The target is 4a-hydroxytetrahydrobiopterin dehydratase from Bacteria, in a sequence that may be a single domain of the protein: MWTEENNRLRRTFVFKDFQEAFAFMTRVAFLAEAQNHHPNWSNVYNQVTIELTTHDAGNIVTEKDRKLAQSIDQLIP
The starting binder is a nanobody, numbered here sequentially along its chain: QVQLVESGGGLVQAGDSLRLSCAASGRISSNFVMAWFRQAPGKEREFVAAILLSNGNTYYADSVRGRFTISKDNAKNTVNLRMNSLKSEDTAIYYCAAQEIVRPVALEEPGDYDYWGQGTQVTVSS

Every structure, contact and outcome below is computed by a structural model; the effects are plausible, but none has been checked by experiment.

The first mutant is Y59G/I101F. In the starting design, which serves as the first reference, the binder's Tyr59 lies in CDR2, where it packs against the target's Thr12 and Gln47 and hydrogen-bonds to Gln47. Ile101, in CDR3, packs against the target's Val14 and Phe15.

The double mutant is predicted to bind worse, so the reference stays as it was. The model gives no reliable placement for either new residue, so there are no new contacts to read. Glycine has no side chain with which to replace the tyrosine's contacts, which may be part of the problem, but the pair cannot show how much each mutation matters.

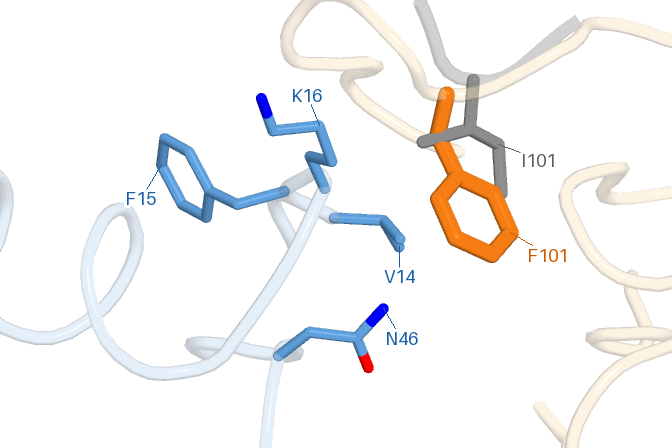
I101F near the target's Val14, Phe15, Lys16 and Asn46, with the old side chain in gray, the new one in orange and the target's residues in blue. The close-ups each come from a single predicted structure, whose polar contacts are dashed; some don't hold up in repeat predictions, and the text doesn't count them.

The next mutant, N57L/L107F, again pairs CDR2 with CDR3. Asn57 only grazes the target's Gln47. Leu107 does more: its backbone exchanges a hydrogen bond with the backbone of the target's Thr12, and its side chain packs on Thr12 and Val14.

This combination is computed to be strongly unfavorable, and the reference is unchanged. Neither new side chain is placed with confidence. Phenylalanine is bulkier than leucine and may not fit where Leu107 sat, though N57L could also contribute.

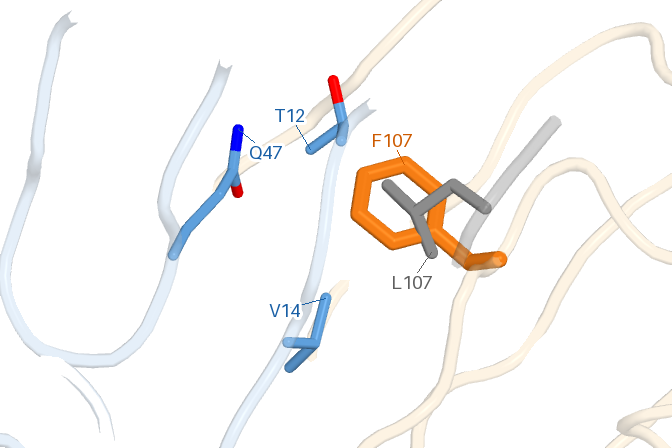
L107F near the target's Thr12, Val14 and Gln47.

P104V/L107V changes two CDR3 residues. In the reference, the binder's Pro104 packs on the target's Phe15 and Ile76, while Leu107 holds the backbone and side-chain contacts just described. Valine is hydrophobic at both positions, and smaller than leucine at 107.

The mutant is predicted to bind better and becomes the new reference, carrying both mutations. Val104 keeps Phe15 and Ile76 and adds Phe13, while Val107 retains all of its predecessor's contacts. Nearby, the binder's Arg103 gains a backbone hydrogen bond with the target's Lys16 and a salt bridge with Glu20. A compact hydrophobic side chain seems to suit the greasy surroundings of position 104, although the gain belongs to the pair.

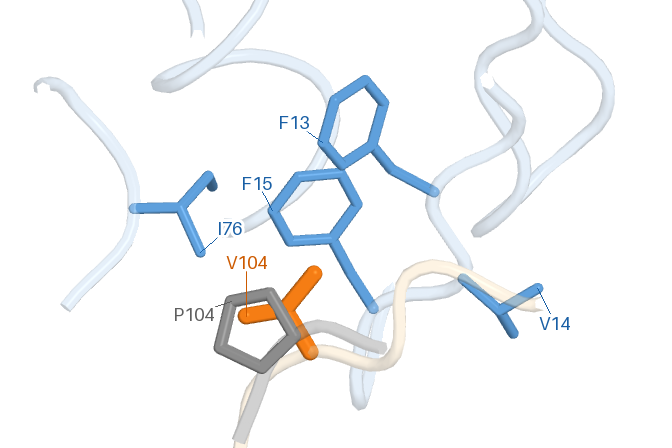
P104V near the target's Phe13, Val14, Phe15 and Ile76.

V104F/V105K starts from that reference. Val104 now touches the target's Phe13, Phe15 and Ile76. Its neighbor Val105 is recorded only through its backbone, which hydrogen-bonds with the backbone of Val14. One mutation adds an aromatic ring, the other a positive charge.

Together they are predicted to be severely damaging, and neither is kept. The model finds no dependable position for either residue. Lysine's charge is probably unwelcome so close to Val14, but the larger Phe104 may be just as much to blame.

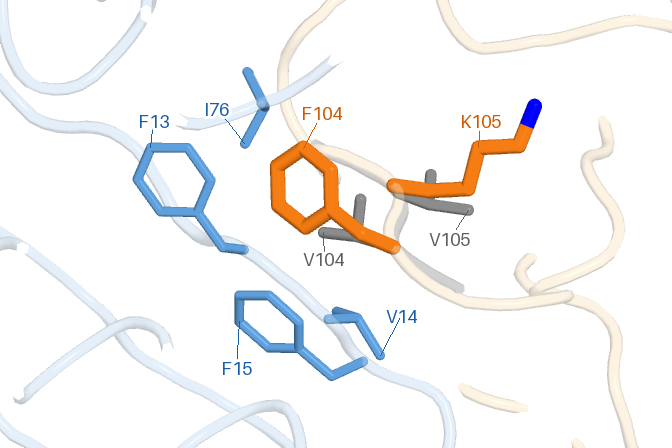
V104F and V105K near the target's Phe13, Val14, Phe15 and Ile76.

In V33I/R103Y, the first mutation adds a little hydrophobic bulk in CDR1, at a residue with no steady contact to the target. The second replaces Arg103 in CDR3, which has a backbone hydrogen bond with the target's Lys16 and a salt bridge with Glu20. Is an aromatic ring worth more here than a charge?

The double mutant is expected to enhance affinity, and both mutations are carried forward. Tyr103 keeps the backbone bond to Lys16 and packs on Phe15, Glu20 and Pro77, while Ile33 still makes no steady contact. The likely reason is that the tyrosine ring offers Phe15 and Pro77 a broad, largely nonpolar surface, which arginine lacks. A contribution from V33I cannot be excluded.

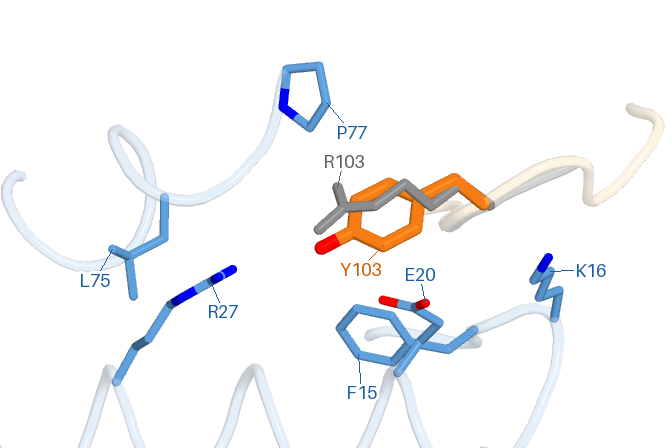
R103Y near the target's Phe15, Lys16, Glu20, Arg27, Leu75 and Pro77.

Y59V is a single mutation, so its effect can be read directly. Tyr59 in CDR2 still packs on the target's Thr12 and Gln47 and hydrogen-bonds to Gln47; valine is smaller and cannot form that side-chain hydrogen bond.

Even so, the mutant is computed to be favorable, and Val59 joins the reference. It packs on Thr12 alone, having given up Gln47. Elsewhere, the binder's framework residue Asp62 gains a salt bridge with the target's Arg8. The smaller side chain may simply fit better, but the local contacts, which are fewer than before, do not really explain the improvement.

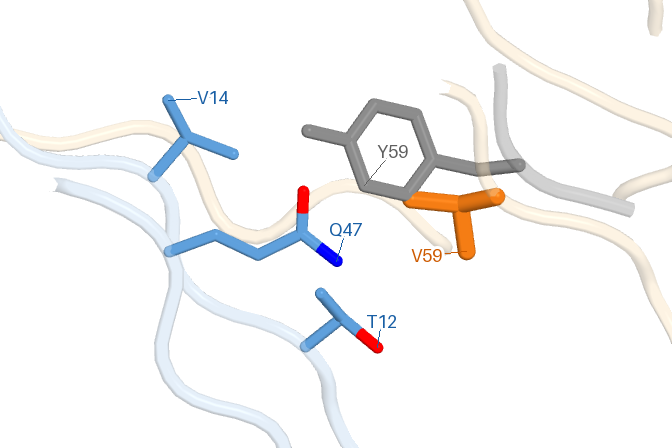
Y59V near the target's Thr12, Val14 and Gln47.

I101V/V105A trims two hydrophobic residues of CDR3. Ile101 packs on the target's Val14 and Phe15; Val105 contributes its backbone hydrogen bond with Val14. Each replacement stays hydrophobic but is smaller.

The mutant is predicted to bind far worse, so the reference keeps Ile101 and Val105. Surprisingly, Val101 still touches Val14 and Phe15, and Ala105 keeps its backbone bond. The losses lie next door: the binder's Tyr103 leaves Phe15, Ala106 leaves Phe13 and Val107 leaves Val14. Ile33 now packs on Val14 and Tyr103 hydrogen-bonds to Glu20, without making up the difference. The lost hydrophobic volume may loosen the packing of the loop, but which mutation matters more is unclear.

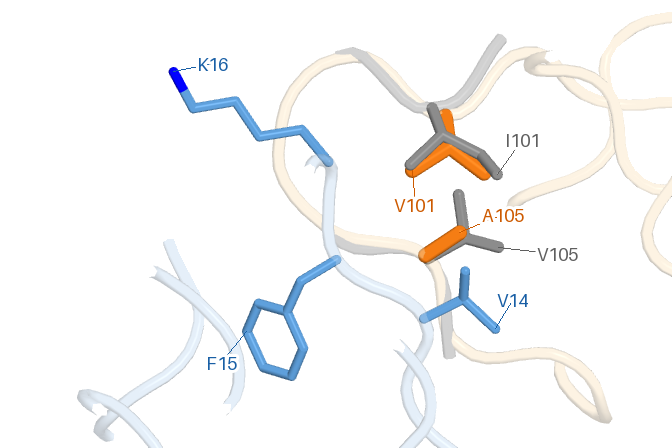
I101V and V105A near the target's Val14, Phe15 and Lys16.

L52E/V105A tries alanine at 105 again, now beside a charge in CDR2. Leu52 packs on the target's Val14, and Val105 makes its usual backbone bond to the same residue.

This pair, too, is predicted to be severely damaging and is dropped. Glu52 exchanges the contact with Val14 for a hydrogen bond to Asn46, while Ala105 again keeps the backbone bond. Ile33 packs on Val14, but Ala106 loses Phe13 and the binder's Glu109 loses its salt bridge with the target's Arg11. A negative charge is a poor substitute for leucine beside a valine, which may account for some of the loss; V105A may account for the rest.

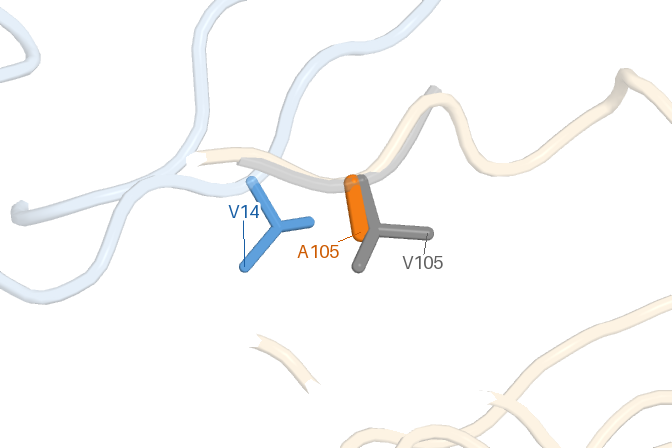
V105A near the target's Val14.

E108D/E109F alters two neighboring acids in CDR3. Glu108 packs on the target's Thr3, Arg11 and Thr12, and hydrogen-bonds to Thr12, including its backbone. The side chain of Glu109 hydrogen-bonds to the backbone of Met1 and forms a salt bridge with Arg11. Aspartate keeps the charge on a shorter side chain; phenylalanine removes it.

The mutant is computed to be highly unfavorable, and the reference keeps both glutamates. Asp108 holds on to Arg11, now through a salt bridge, but loses Thr3 and Thr12. Phe109 makes only slight contact with Met1 and Arg11, and Asp62 loses its salt bridge with Arg8. Phenylalanine has no charge to pair with Arg11, a probable part of the cost, though the shortened Asp108 may share it.

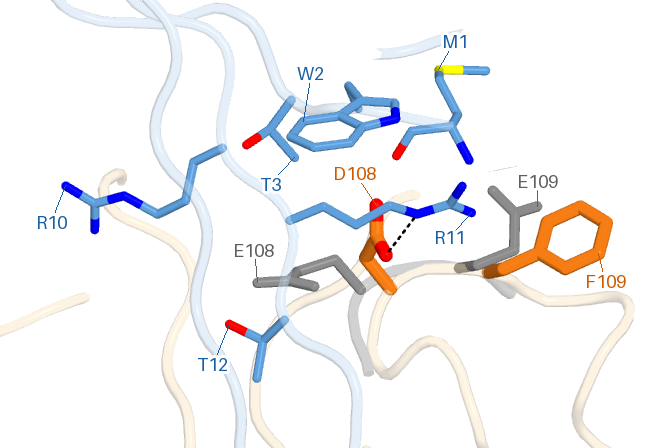
E108D and E109F near the target's Met1, Trp2, Thr3, Arg10, Arg11 and Thr12.

I101K is another single mutation. It puts a long, positively charged side chain where Ile101 packs on the target's Val14 and Phe15.

The result is predicted to be severely damaging, and Ile101 stays. Lysine has no reliable placement in the model. Here the mutation stands alone, so the loss belongs to it: a charge is probably costly where the isoleucine met two hydrophobic residues.

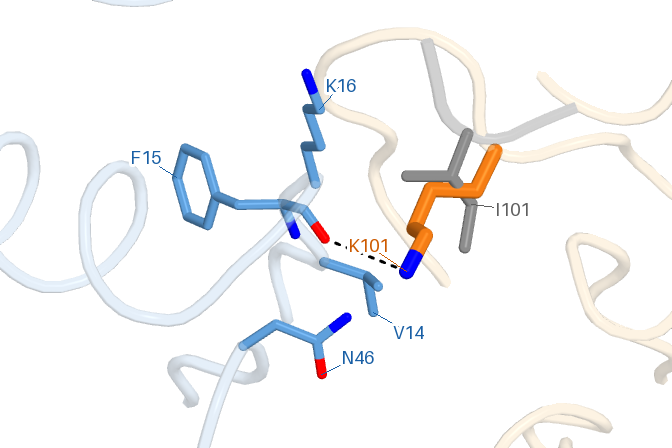
I101K near the target's Val14, Phe15, Lys16 and Asn46.

L52R/E109L swaps character at both ends of the contact area. Leu52 in CDR2, which packs on the target's Val14, becomes positively charged. Glu109 in CDR3, with its hydrogen bond to the backbone of Met1 and its salt bridge with Arg11, becomes hydrophobic.

The double mutant is expected to reduce affinity sharply, and the reference does not change. Neither new residue settles into a trustworthy position. Leucine cannot pair with the charge of Arg11, which is a reasonable partial explanation, but the effect of Arg52 cannot be separated from it.

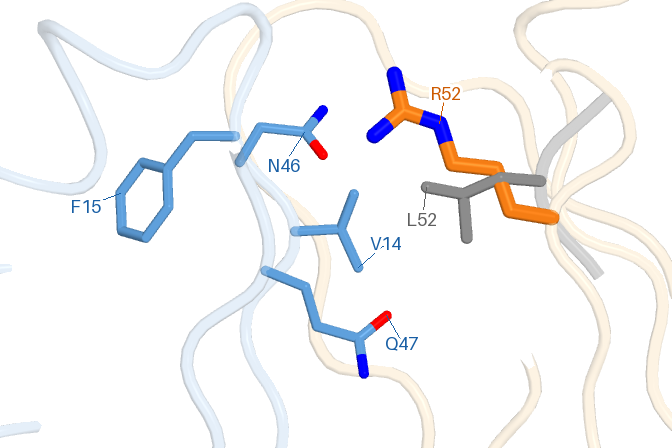
L52R near the target's Val14, Phe15, Asn46 and Gln47.

L52Q/N57Y stays within CDR2. Leu52 packs on Val14, and Asn57 lightly touches the target's Val44 and Gln47. The first mutation brings in a polar but uncharged side chain, the second an aromatic one.

This mutant is predicted to be advantageous, and both mutations enter the reference. Gln52 still packs on Val14 and adds hydrogen bonds to Asn46 and Gln47. Tyr57 packs on Val44 and Tyr45. Around them, the binder's Asn55 hydrogen-bonds to Asn46, and the backbone of Thr58 to Gln47. Glutamine probably works because it can satisfy polar neighbors without bringing a charge, though Tyr57 may deserve much of the credit.

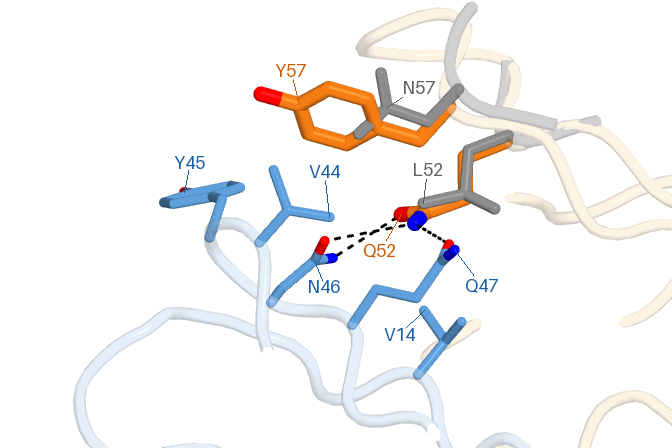
L52Q and N57Y near the target's Val14, Val44, Tyr45, Asn46 and Gln47.

Y57F/V104T makes two small changes. Tyr57, packed on the target's Val44 and Tyr45, loses its hydroxyl. Val104, packed on Phe13, Phe15 and Ile76, gives way to threonine, which is similar in size but carries a hydroxyl.

Small as they look, the changes are together predicted to bind far worse, and the reference is retained. Phe57 and Thr104 keep every contact of the residues they replace. The differences are nearby: Ile101 loses Phe15, and Tyr103 loses Phe15 and Glu20, while Ile33 packs on Val14 and Asp62 on the target's Glu5. Threonine's polar group may sit poorly among hydrophobic residues, but the contacts do not fully explain so large a drop.

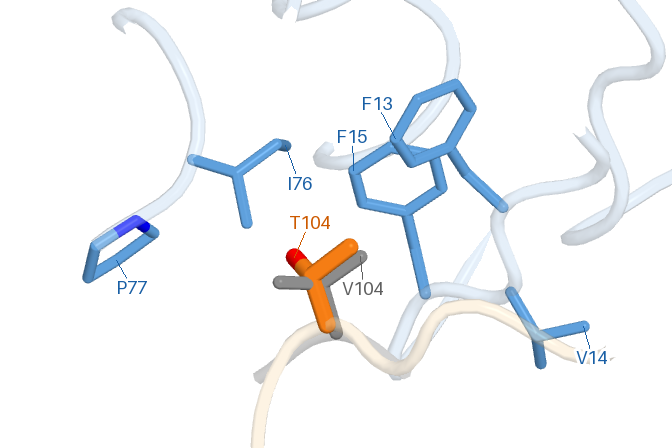
V104T near the target's Phe13, Val14, Phe15, Ile76 and Pro77.

Q52L/Y103R returns two positions to their starting residues. Gln52 packs on Val14 and hydrogen-bonds to Asn46 and Gln47. Tyr103 packs on Phe15, Glu20 and Pro77 and has its backbone bond with Lys16.

The mutant is computed to be strongly unfavorable, so Gln52 and Tyr103 remain. Leu52 packs on Val14 and Gln47 without the hydrogen bonds. Arg103 keeps Lys16 and Pro77 but loses Phe15 and Glu20, and its earlier salt bridge does not return. In CDR2, Tyr57 shifts from Val44 and Tyr45 to Gln47, and Asn55 loses Asn46; Asp62 now packs on Glu5. Losing the aromatic ring at 103 probably hurts, although Q52L may matter as well.

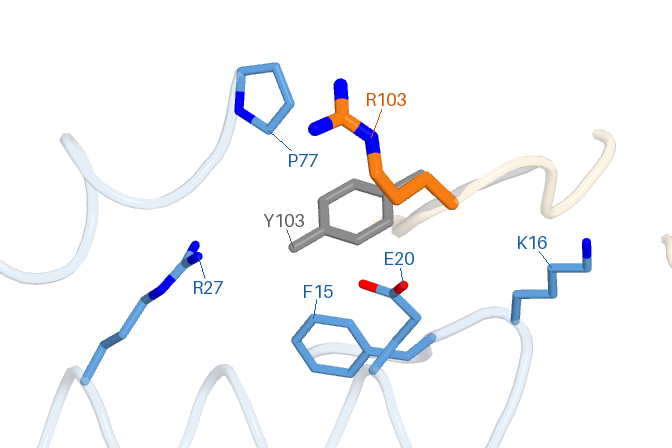
Y103R near the target's Phe15, Lys16, Glu20, Arg27 and Pro77.

T58S/E108D shortens two side chains. Thr58 in CDR2 hydrogen-bonds to Gln47 through its backbone. Glu108 in CDR3 packs on Thr3, Arg11 and Thr12 and hydrogen-bonds to Thr12.

The pair is predicted to bind worse, and the reference stands. Ser58 has only a faint contact with Gln47, and Asn55 loses its bond to Asn46. Asp108 gains a hydrogen bond to Thr3 and a salt bridge with Arg11 but gives up Thr12. Aspartate's shorter reach may explain that last loss; how far T58S adds to the damage is unknown.

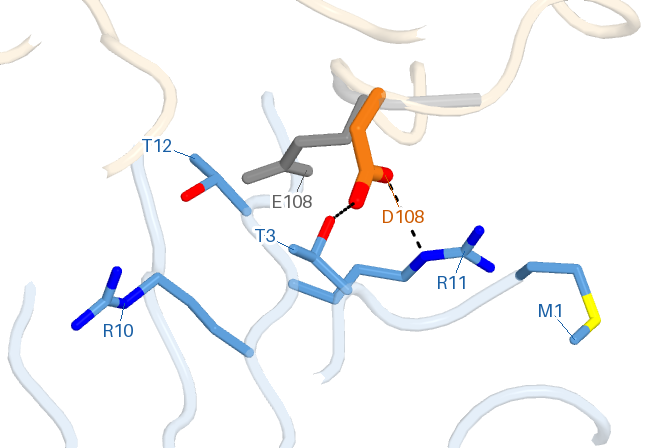
E108D near the target's Met1, Thr3, Arg10, Arg11 and Thr12.

V102T/E109A pairs a quiet position with a busy one. Val102 in CDR3 only brushes the target's Lys16, whereas Glu109 bonds to the backbone of Met1 and forms the salt bridge with Arg11.

The mutant is predicted to be severely damaging, and neither mutation is adopted. Thr102 brushes Lys16 just as valine did. Ala109 retains only a weak contact with Met1. Ile101 and Tyr103 both lose Phe15, and Ala106 loses Phe13, while Ile33 gains Val14 and Tyr103 a hydrogen bond to Glu20. The missing negative charge opposite Arg11 is a likely contributor, but V102T is not cleared.

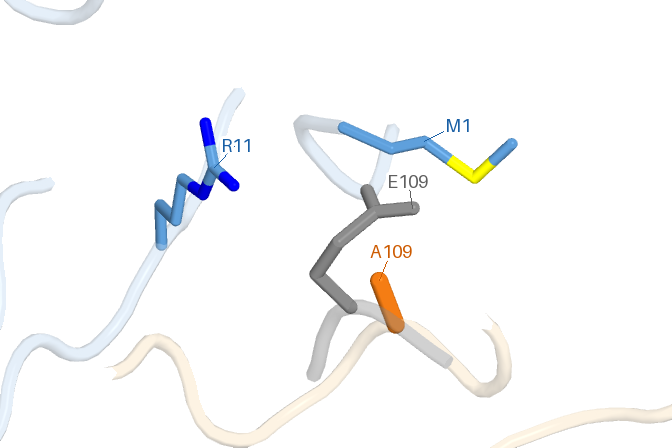
E109A near the target's Met1 and Arg11.

Y57F/I101H tests phenylalanine at 57 again, with a new partner. Tyr57 packs on Val44 and Tyr45. Ile101 now packs on Val14, Phe15 and Lys16, and histidine would bring a more polar ring.

Together the mutations are expected to reduce affinity greatly, and the reference is unaltered. Phe57 again reproduces tyrosine's contacts, but His101 keeps only Val14. Tyr103 loses Phe15 and Glu20, and Ala106 loses Phe13. Ile33 packs on Val14, Asp62 packs on Glu5, and the backbone of Ser63 hydrogen-bonds to Glu5. Histidine's polarity may suit this hydrophobic spot badly, though Y57F also remains a suspect.

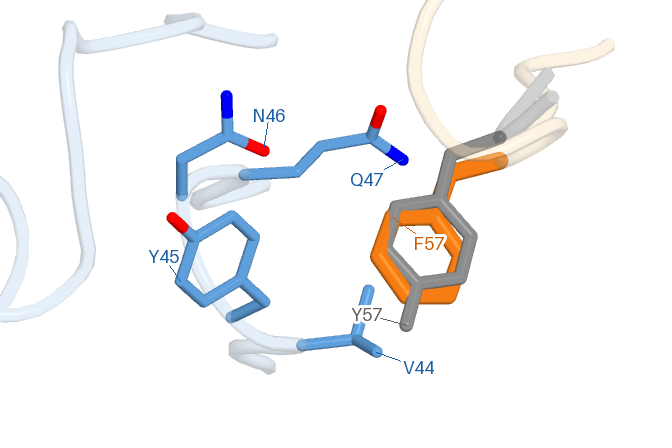
Y57F near the target's Val44, Tyr45, Asn46 and Gln47.

N55G removes a whole side chain from CDR2. Asn55 has one recorded contact, a hydrogen bond to the target's Asn46.

The mutation is predicted to be tolerated, with affinity about the same. With no gain, it is not carried forward, and Asn55 stays. Gly55 makes no steady contact with the target, so the hydrogen bond to Asn46 is probably worth little overall.

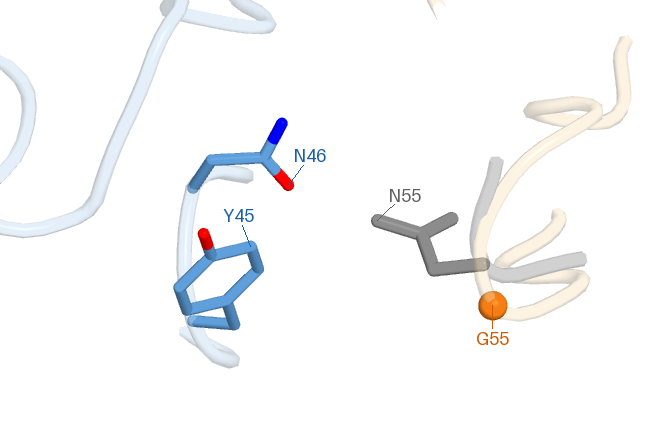
N55G near the target's Tyr45 and Asn46.

The best design overall is therefore the reference that L52Q/N57Y produced. It differs from the start by V33I, L52Q, N57Y, Y59V, R103Y, P104V and L107V, and it is predicted to bind far better than the starting nanobody: QVQLVESGGGLVQAGDSLRLSCAASGRISSNFIMAWFRQAPGKEREFVAAIQLSNGYTVYADSVRGRFTISKDNAKNTVNLRMNSLKSEDTAIYYCAAQEIVYVVAVEEPGDYDYWGQGTQVTVSS

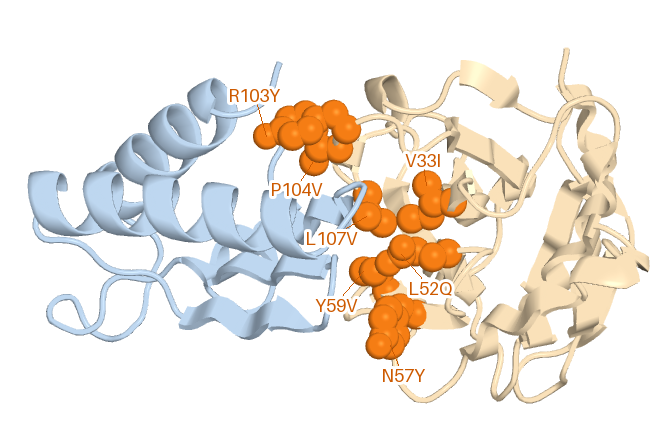
The whole final complex, with the target in pale blue, the binder in pale orange and the side chains that differ from the start as orange spheres.

What does this target want from a binder? The predictions favor a CDR3 that lines up with the strand from Arg11 to Phe15, using backbone hydrogen bonds from positions 105 and 107 to Val14 and Thr12. Valine serves well at both; the mutants with alanine or lysine at 105, or phenylalanine at 107, all fare worse, though always alongside a second mutation.

Around Phe13, Val14, Phe15 and Ile76, the surface favors hydrophobic side chains of moderate size: isoleucine at 101 and valine at 104. Lysine at 101 is the clearest thing to avoid, since it was tested alone. At position 103, tyrosine looks better than arginine, though both comparisons include another mutation.

Near Arg11, the predictions favor glutamate at 108 and 109. Every mutant that shortens the first or neutralizes the second is predicted to bind worse, but none isolates either position.

In CDR2, valine at 59 is favored over tyrosine, on the evidence of a single mutation. Glutamine at 52 suits a place where Val14 meets the polar Asn46 and Gln47; glutamate and arginine there appear only in losing pairs. Tyrosine at 57 belongs to a favorable pair, and whether phenylalanine could replace it remains open. Position 55 seems free to vary. Above all, preserving a residue's own contacts is not enough: several mutants do so and are still predicted to lose heavily, often as neighboring CDR3 residues lose their hold on Phe13 or Phe15.